The target was a DUF3830 family protein from Eubacteriales.

Target sequence: MAKYFMEFEKGGRFEIELDYDAPMTAAAFKAFMEENNGYQALCLQGRFSGEEMYFPAKLGAKERENKNTKPCRGCLYFNPDPEWSAVCIYWGDETPIRERYHNLFAHLKGDMEELTEVGTRIWQKGGETVVLKREDE

Starting minibinder: MTLEEIAEAAMYLIDISPTSNRSYKNSIERAAELGIEKSRIYIKFAIMDWKLFSEDNGEELNELIKELE

Backbone model:
């Protein structure tokens, strides 16, 4: 059984626990990781200052599902837009002001205070590389 | 236009907080360290994300995105 992780270049490693309330996106992520173990991207501060960071990833899911109306730290969602598909990471506590939620497909596990440190660092100092890993149990 | 010129034009058109501007500038520099092709991808994503924040400069930002395609 595979486990999934994301690791940030300046520190922070978190398990990715899939959320099957987004079954098509979760399946797409699993398939993406079968072919792209070690996928590296630049994680960028998102337009919601203090809440969100994201990285480009064409996971392949095309449908919107599992709209998230109450995000919390560690929520991962996927933007299936064909031009700028991305994985978005909520790391803040503030409720988003705008109603533009993507597919909530996973939850980060680990030290959530460390996740806040990572998000704050990227928000204040700029993007860092992130690596997605699949590890067999 | 060079990638640096495109990034600077986008920063001028995207009127956001000083913290977000600093993060954006540093991210462009980091993307350049990763290589020209990777730089183009990340500059495009940043412009597309911040364009949703701009009320008045969408067409100009779209032209910058076309420069990256």
């Amino acid at each position: 059984m595979a486990k999934y992780f994301m690791e940030f270049e300046k520190g922070g490693r978190f398990e990715i626990e899939l959320d099957y309330d987004a079954p098509m996106t979760a399946a797409a992520f699993k398939a993406f990781m079968e072919e792209n173990n070690g996928y590296q991207a630049l994680c960028l501060q998102g337009r919601f200052s203090g809440e969100e960071m994201y990285f480009p990833a064409k996971l392949g899911a095309k449908e919107r599902e599992n709209k998230n109306t109450k995000p919390c730290r560690g929520c991962l969602y996927f933007n299936p837009d064909p031009e700028w598909s991305a994985v978005c990471i909520y790391w803040g506590d503030e409720t988003p002001i705008r109603e533009r939620y993507h597919n909530l497909f996973a939850h980060l596990k680990g030290d959530m205070e460390e996740l806040t440190e990572v998000g704050t660092r990227i928000w204040q100092k700029g993007g860092e590389t992130v690596v997605l890993k699949r590890e067999d149990e | 236009m060079t990638l640096e010129e495109i990034a600077e034009a986008a920063m001028y058109l995207i009127d956001i907080s000083p913290t977000s501007n600093r993060s954006y500038k540093n991210s462009i520099e980091r993307a350049a360290e990763l290589g020209i092709e990777k730089s183009r991808i990340y500059i495009k994503f940043a412009i597309m994300d911040w364009k949703l924040f701009s009320e008045d400069n969408g067409e100009e930002l779209n032209e910058l995105i076309k420069e990256l395609e």

Every structure and binding effect described here is a model's prediction, and none was measured in an experiment.

The first step was D49F. The binder's Asp49, on helix 3, formed a salt bridge with the target's Arg47, hydrogen-bonded to that residue's backbone and lay against both it and Tyr54. Basically, the edit pushed predicted binding sharply downward. The variant could not be placed reliably on the target. A phenyl ring can neither pair with a charge nor stand in for the carboxylate's hydrogen bonding, which probably accounted for the loss.

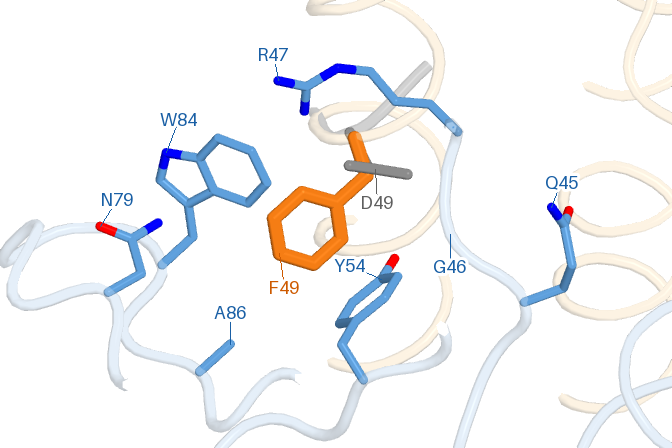
D49F, overlaid on the earlier pose near the target's Arg47 and Tyr54, with the old side chain gray, the new one orange and target residues blue. Each close-up shows one of several predicted models, with close polar atoms joined by dashes; the text counts only contacts that most of the models share.

Next came S23G, on helix 2, where the serine hydrogen-bonded to the backbone of the target's Ile122 and Trp123. The prediction placed it far below the current lead, which was still the starting design. No trustworthy complex emerged. Glycine has no hydroxyl to offer that backbone, and it may also have loosened the helix.

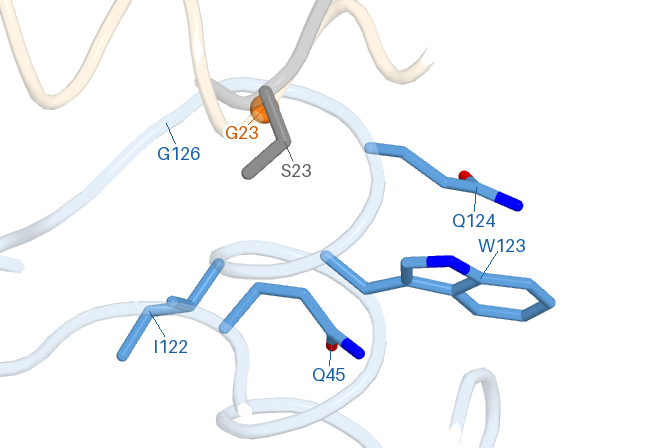
S23G beside the target's Ile122, Trp123 and Gln124.

A31Y replaced a helix 2 alanine that only grazed the target's Leu42. With tyrosine included, the binder was expected to underperform the current lead badly. Its position on the target became uncertain, and I suspect there was too little room for an aromatic ring.

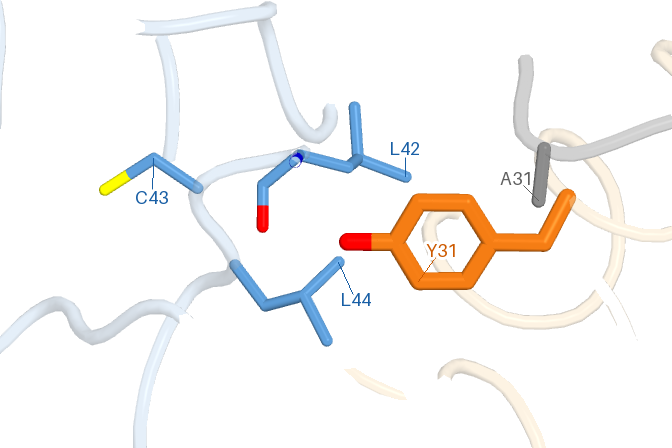
A31Y, overlaid on the earlier pose near the target's Leu42, Cys43 and Leu44.

The following step examined A46E, at a helix 3 alanine in light contact with the target's Tyr54. Predicted binding was greatly diminished, and the model found no convincing arrangement. Glutamate probably brought bulk and a partly buried charge into a space suited to a methyl group.

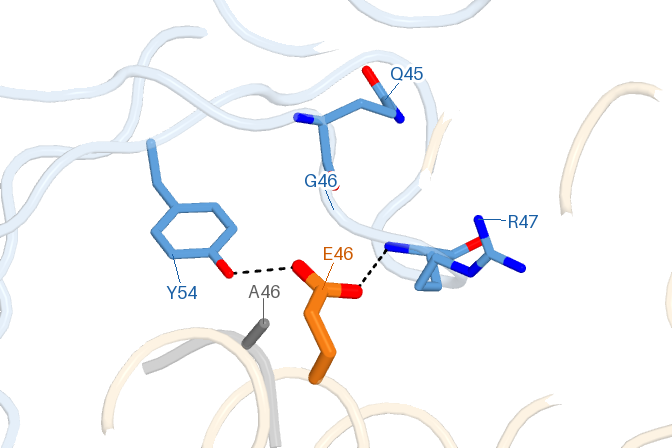
A46E near the target's Gln45, Arg47 and Tyr54.

Y42R changed a helix 3 tyrosine that rested on the target's Ala41, Leu42 and Pro56 and hydrogen-bonded to the Leu42 backbone. Incorporating arginine reduced predicted affinity severely. There was no dependable structure to inspect, but a flexible, charged chain seemed a poor substitute for a ring covering nonpolar residues.

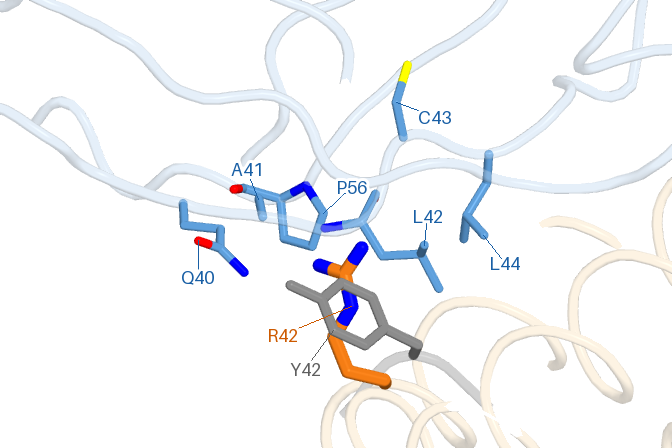
Y42R, overlaid on the earlier pose among the target's Ala41, Leu42 and Pro56.

D49E returned to the aspartate paired with the target's Arg47, keeping the charge and adding a methylene. This drove modelled binding steeply down and left the binding mode unresolved. Taken with D49F, it suggested that the site needed a carboxylate held at aspartate's particular reach.

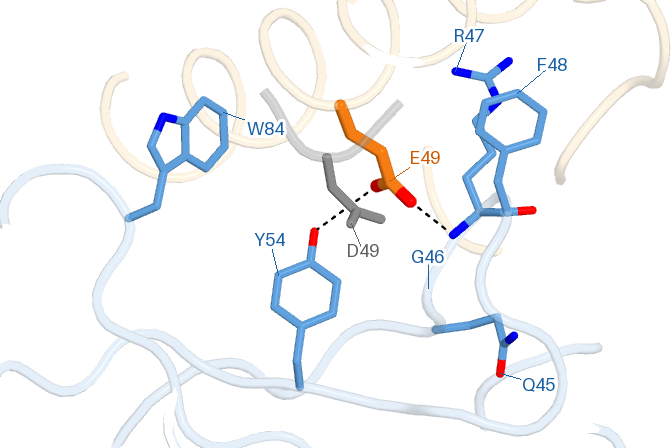
D49E beside the target's Gly46, Arg47 and Tyr54.

S27L and F45L were then made together. The binder's Ser27 hydrogen-bonded to the backbone of the target's Gly127. Its Phe45 lay against the target's Tyr54, Pro56 and Trp84, with a main-chain hydrogen bond to Tyr54. The calculation put the pair well beneath the current lead, without a credible placement. Losing either the hydroxyl or the ring could have been responsible.

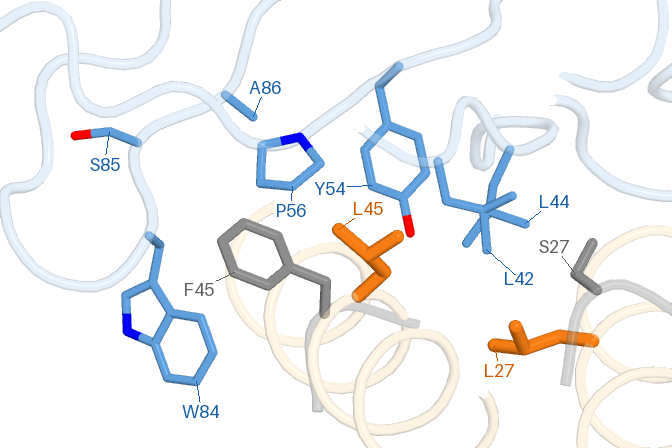
The F45L and S27L variant, with the target's Leu42, Tyr54, Pro56 and Trp84.

Another pair, M48I and L52A, altered helix 3 where Met48 leaned on the target's Trp84 and Leu52 on its Arg47. Carrying both, the binder was predicted to fall short of the current lead. The complex was too uncertain to read. Branched isoleucine may have fitted the tryptophan less well than a flexible chain, but the edits could not be separated.

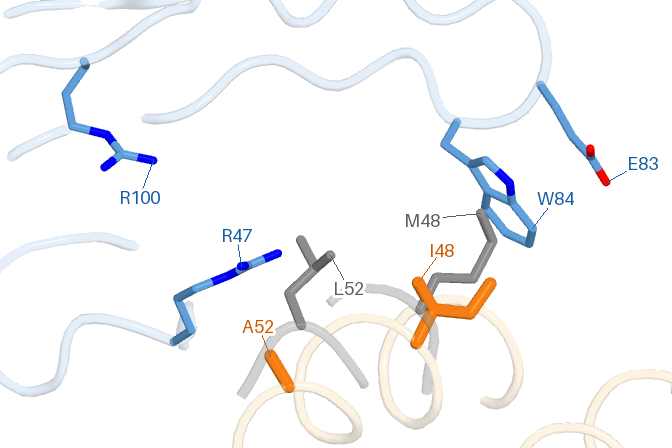
M48I and L52A near the target's Trp84 and Arg47.

F45L was then examined alone, removing the ring that sat among the target's Tyr54, Pro56 and Trp84. Computed binding was much weakened, again with no settled geometry. Leucine is hydrophobic but probably could not match a flat aromatic face there. This edit was enough to account for the result with S27L, leaving the effect of that partner unknown.

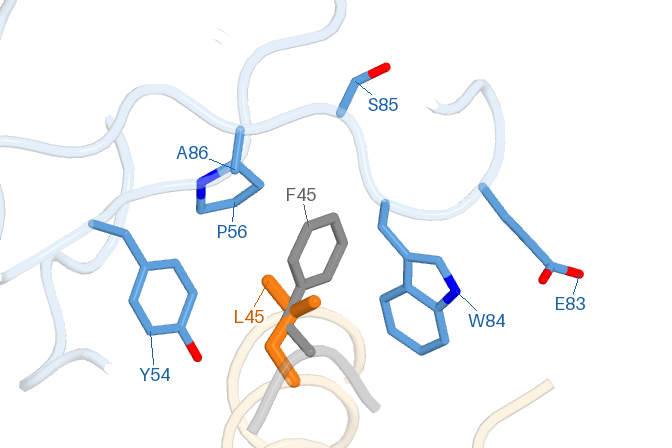
F45L among the target's Tyr54, Pro56 and Trp84.

M48R exchanged the methionine lying on the target's Trp84. Incorporating it boosted predicted affinity, and the variant became the current lead. Arg48 kept the contact with Trp84. Elsewhere, the binder's Lys44 gained a salt bridge to the target's Glu83, and its Tyr24 a hydrogen bond to the target's Gly46 backbone. Less favorably, the binder's Glu69 came near Glu83, and its Leu34 left the target's Thr129. Arginine plausibly suited the spot because its long, positive side chain can lie along an indole with an acidic neighbor.

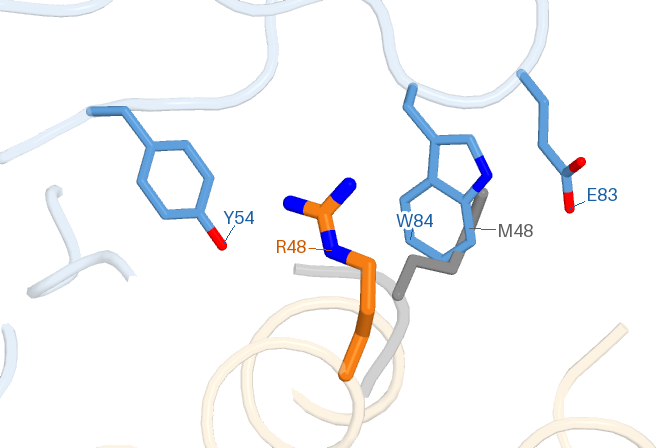
M48R beside the target's Glu83 and Trp84.

On that background, R30V replaced a helix 2 arginine that formed a salt bridge with the target's Glu9 and touched its Leu42. The edit nudged nothing in the binder's favor overall, pushing predicted binding downward. Valine still reached Leu42, but the salt bridge was gone, as was the hydrogen bond from the binder's Asn26 to the target's Lys125 backbone. Gains elsewhere, including the binder's Phe53 against the target's Arg47, apparently did not make up for these polar losses.

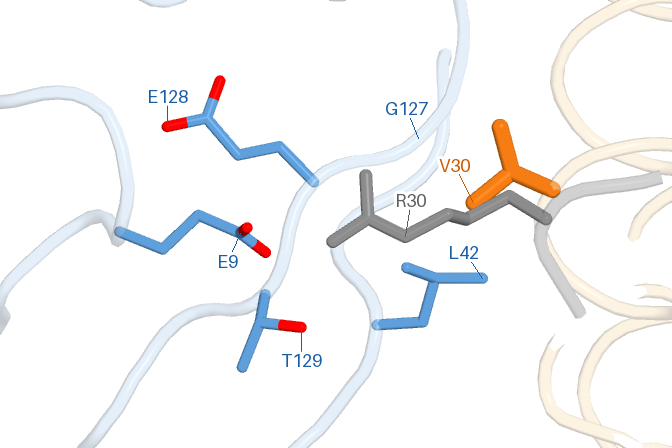
R30V near the target's Glu9, Leu42 and Thr129.

R40K swapped one positive residue for another at a helix 3 position with no consistent target contact. Modelling placed it below the current lead. Lysine made no lasting contact either, so the interface offered no explanation.

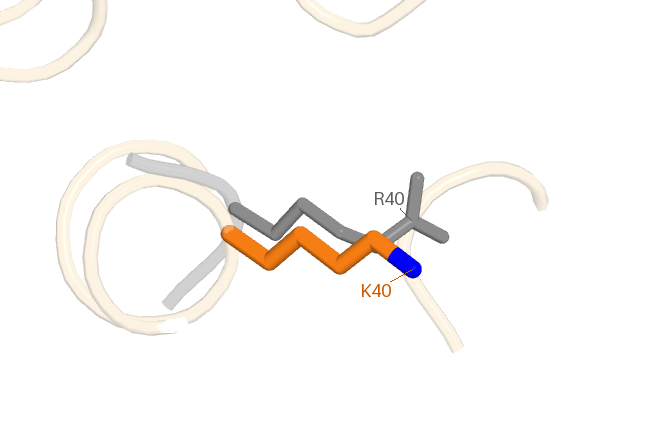
R40K, with no target residue close enough to be drawn.

F45Y added a hydroxyl to the ring nestled against the target's Tyr54, Pro56 and Trp84. With it, the binder was expected to trail the current lead by a wide margin. Yet tyrosine kept that packing and added hydrogen bonds to the backbone of the target's Trp84 and Ser85. The contacts did not explain the drop, though stripping water from the hydroxyl or squeezing it in may have cost more than the bonds repaid.

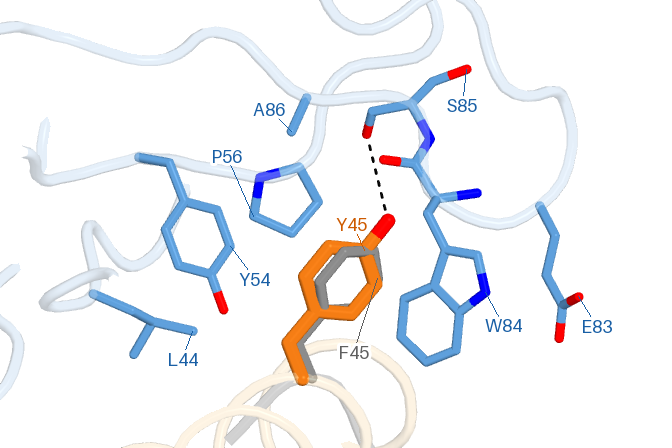
F45Y among the target's Tyr54, Pro56, Trp84 and Ser85.

N21K and R22Q were examined together on helix 2. Asn21 brushed the target's Ser49 and Trp123, while Arg22 had no persistent partner. Predicted binding was enhanced, and both edits were carried forward. Neither new side chain held on to the target. The binder's Asp49 regained its packing and backbone hydrogen bond with the target's Arg47 while losing a hydrogen bond to Tyr54. The binder's Leu34 returned to the target's Thr129, and its Tyr24 let go of the target's Gln45 and Gly46. A subtle reseating may have helped, but neither edit could be credited alone.

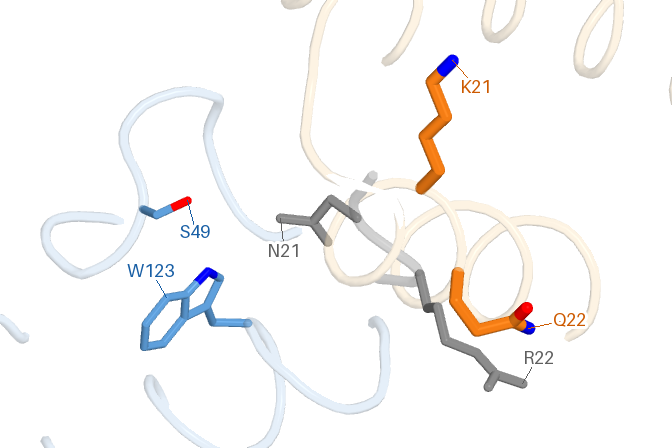
N21K and R22Q near the target's Ser49 and Trp123.

F45V and F53V removed two helix 3 rings, the first against the target's Tyr54, Pro56 and Trp84, the second against its Arg47. Incorporating them cut predicted affinity drastically, and no reliable complex was obtained. This fitted the earlier sensitivity of position 45, although the share due to F53V remained unknown.

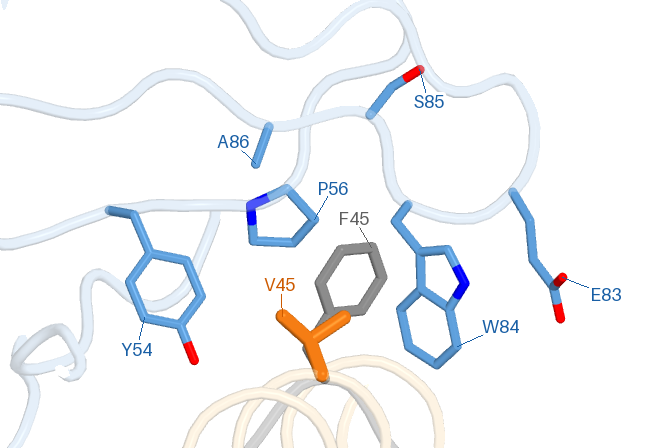
F45V, one edit of the pair, among the target's Tyr54, Pro56 and Trp84.

L52G removed a helix 3 side chain that by now only skimmed the target's Arg47. It sent predicted binding strongly upward, and the variant became the current lead. Gly52 remained marginally in touch with Arg47, while the binder's Ile65, on helix 4, came to rest on the target's Trp84. Glycine may have let helix 4 settle closer, an indirect effect that the earlier L52A, confounded by M48I, could neither support nor exclude.

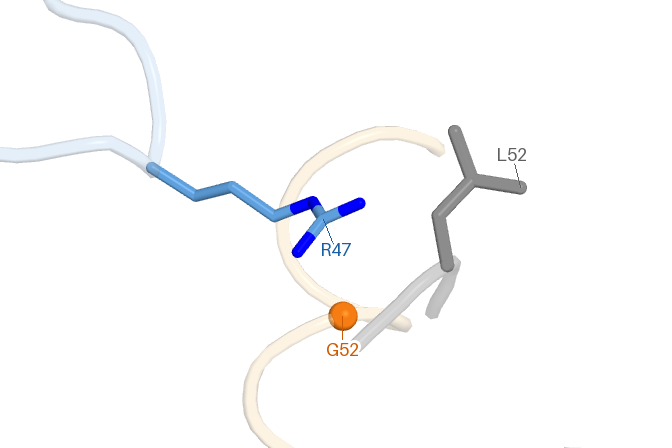
L52G beside the target's Arg47.

I41R and R48M changed the isoleucine resting on the target's Pro56 and reverted the arginine on its Trp84. The pair was predicted to lie far below the current lead. Arg41 scarcely reached Pro56, while Met48 touched the target's Glu83 and Trp84. The binder's Lys44 and Ile65 both came off Trp84. Poorer coverage of the proline and tryptophan was a likely cause. Methionine had already fared worse than arginine at position 48, but the blame here could not be apportioned.

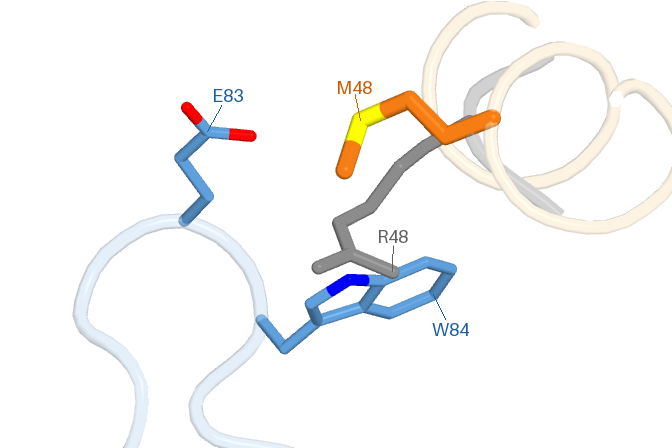
R48M, one edit of the pair, beside the target's Glu83 and Trp84.

The best design overall carried N21K, R22Q, M48R and L52G. It was predicted to bind far better than the start, with a confidently modelled interface.

Final sequence: MTLEEIAEAAMYLIDISPTSKQSYKNSIERAAELGIEKSRIYIKFAIRDWKGFSEDNGEELNELIKELE

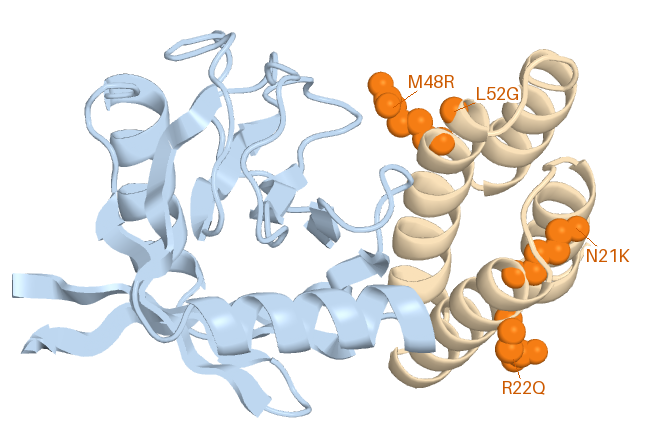
The whole final complex, with the target pale blue, the binder pale orange and side chains that differ from the start as orange spheres.

The predictions favored a binder whose helix 3 covered the target's nonpolar patch: Tyr42 over Ala41, Leu42 and Pro56, Ile41 on Pro56, and an unsubstituted Phe45 ring among Tyr54, Pro56 and Trp84. The target's Arg47 was best served by a short acid, Asp49, and its Trp84 by a long cation, Arg48, with the binder's Lys44 and Ile65 alongside. On helix 2, they favored Ser23 for bonding to the target's backbone around Trp123, and Arg30 for pairing with its Glu9. The binder's Asn26 and Ser27 also bonded to target backbone, though neither was tested alone.

Away from those anchors, the predictions preferred alanine at binder positions 31 and 46, glycine at 52, arginine at 40, and Lys21 with Gln22. They argued against adding bulk or charge at those alanines, putting arginine at 42, lengthening the acid at 49, and either shrinking or hydroxylating the ring at 45.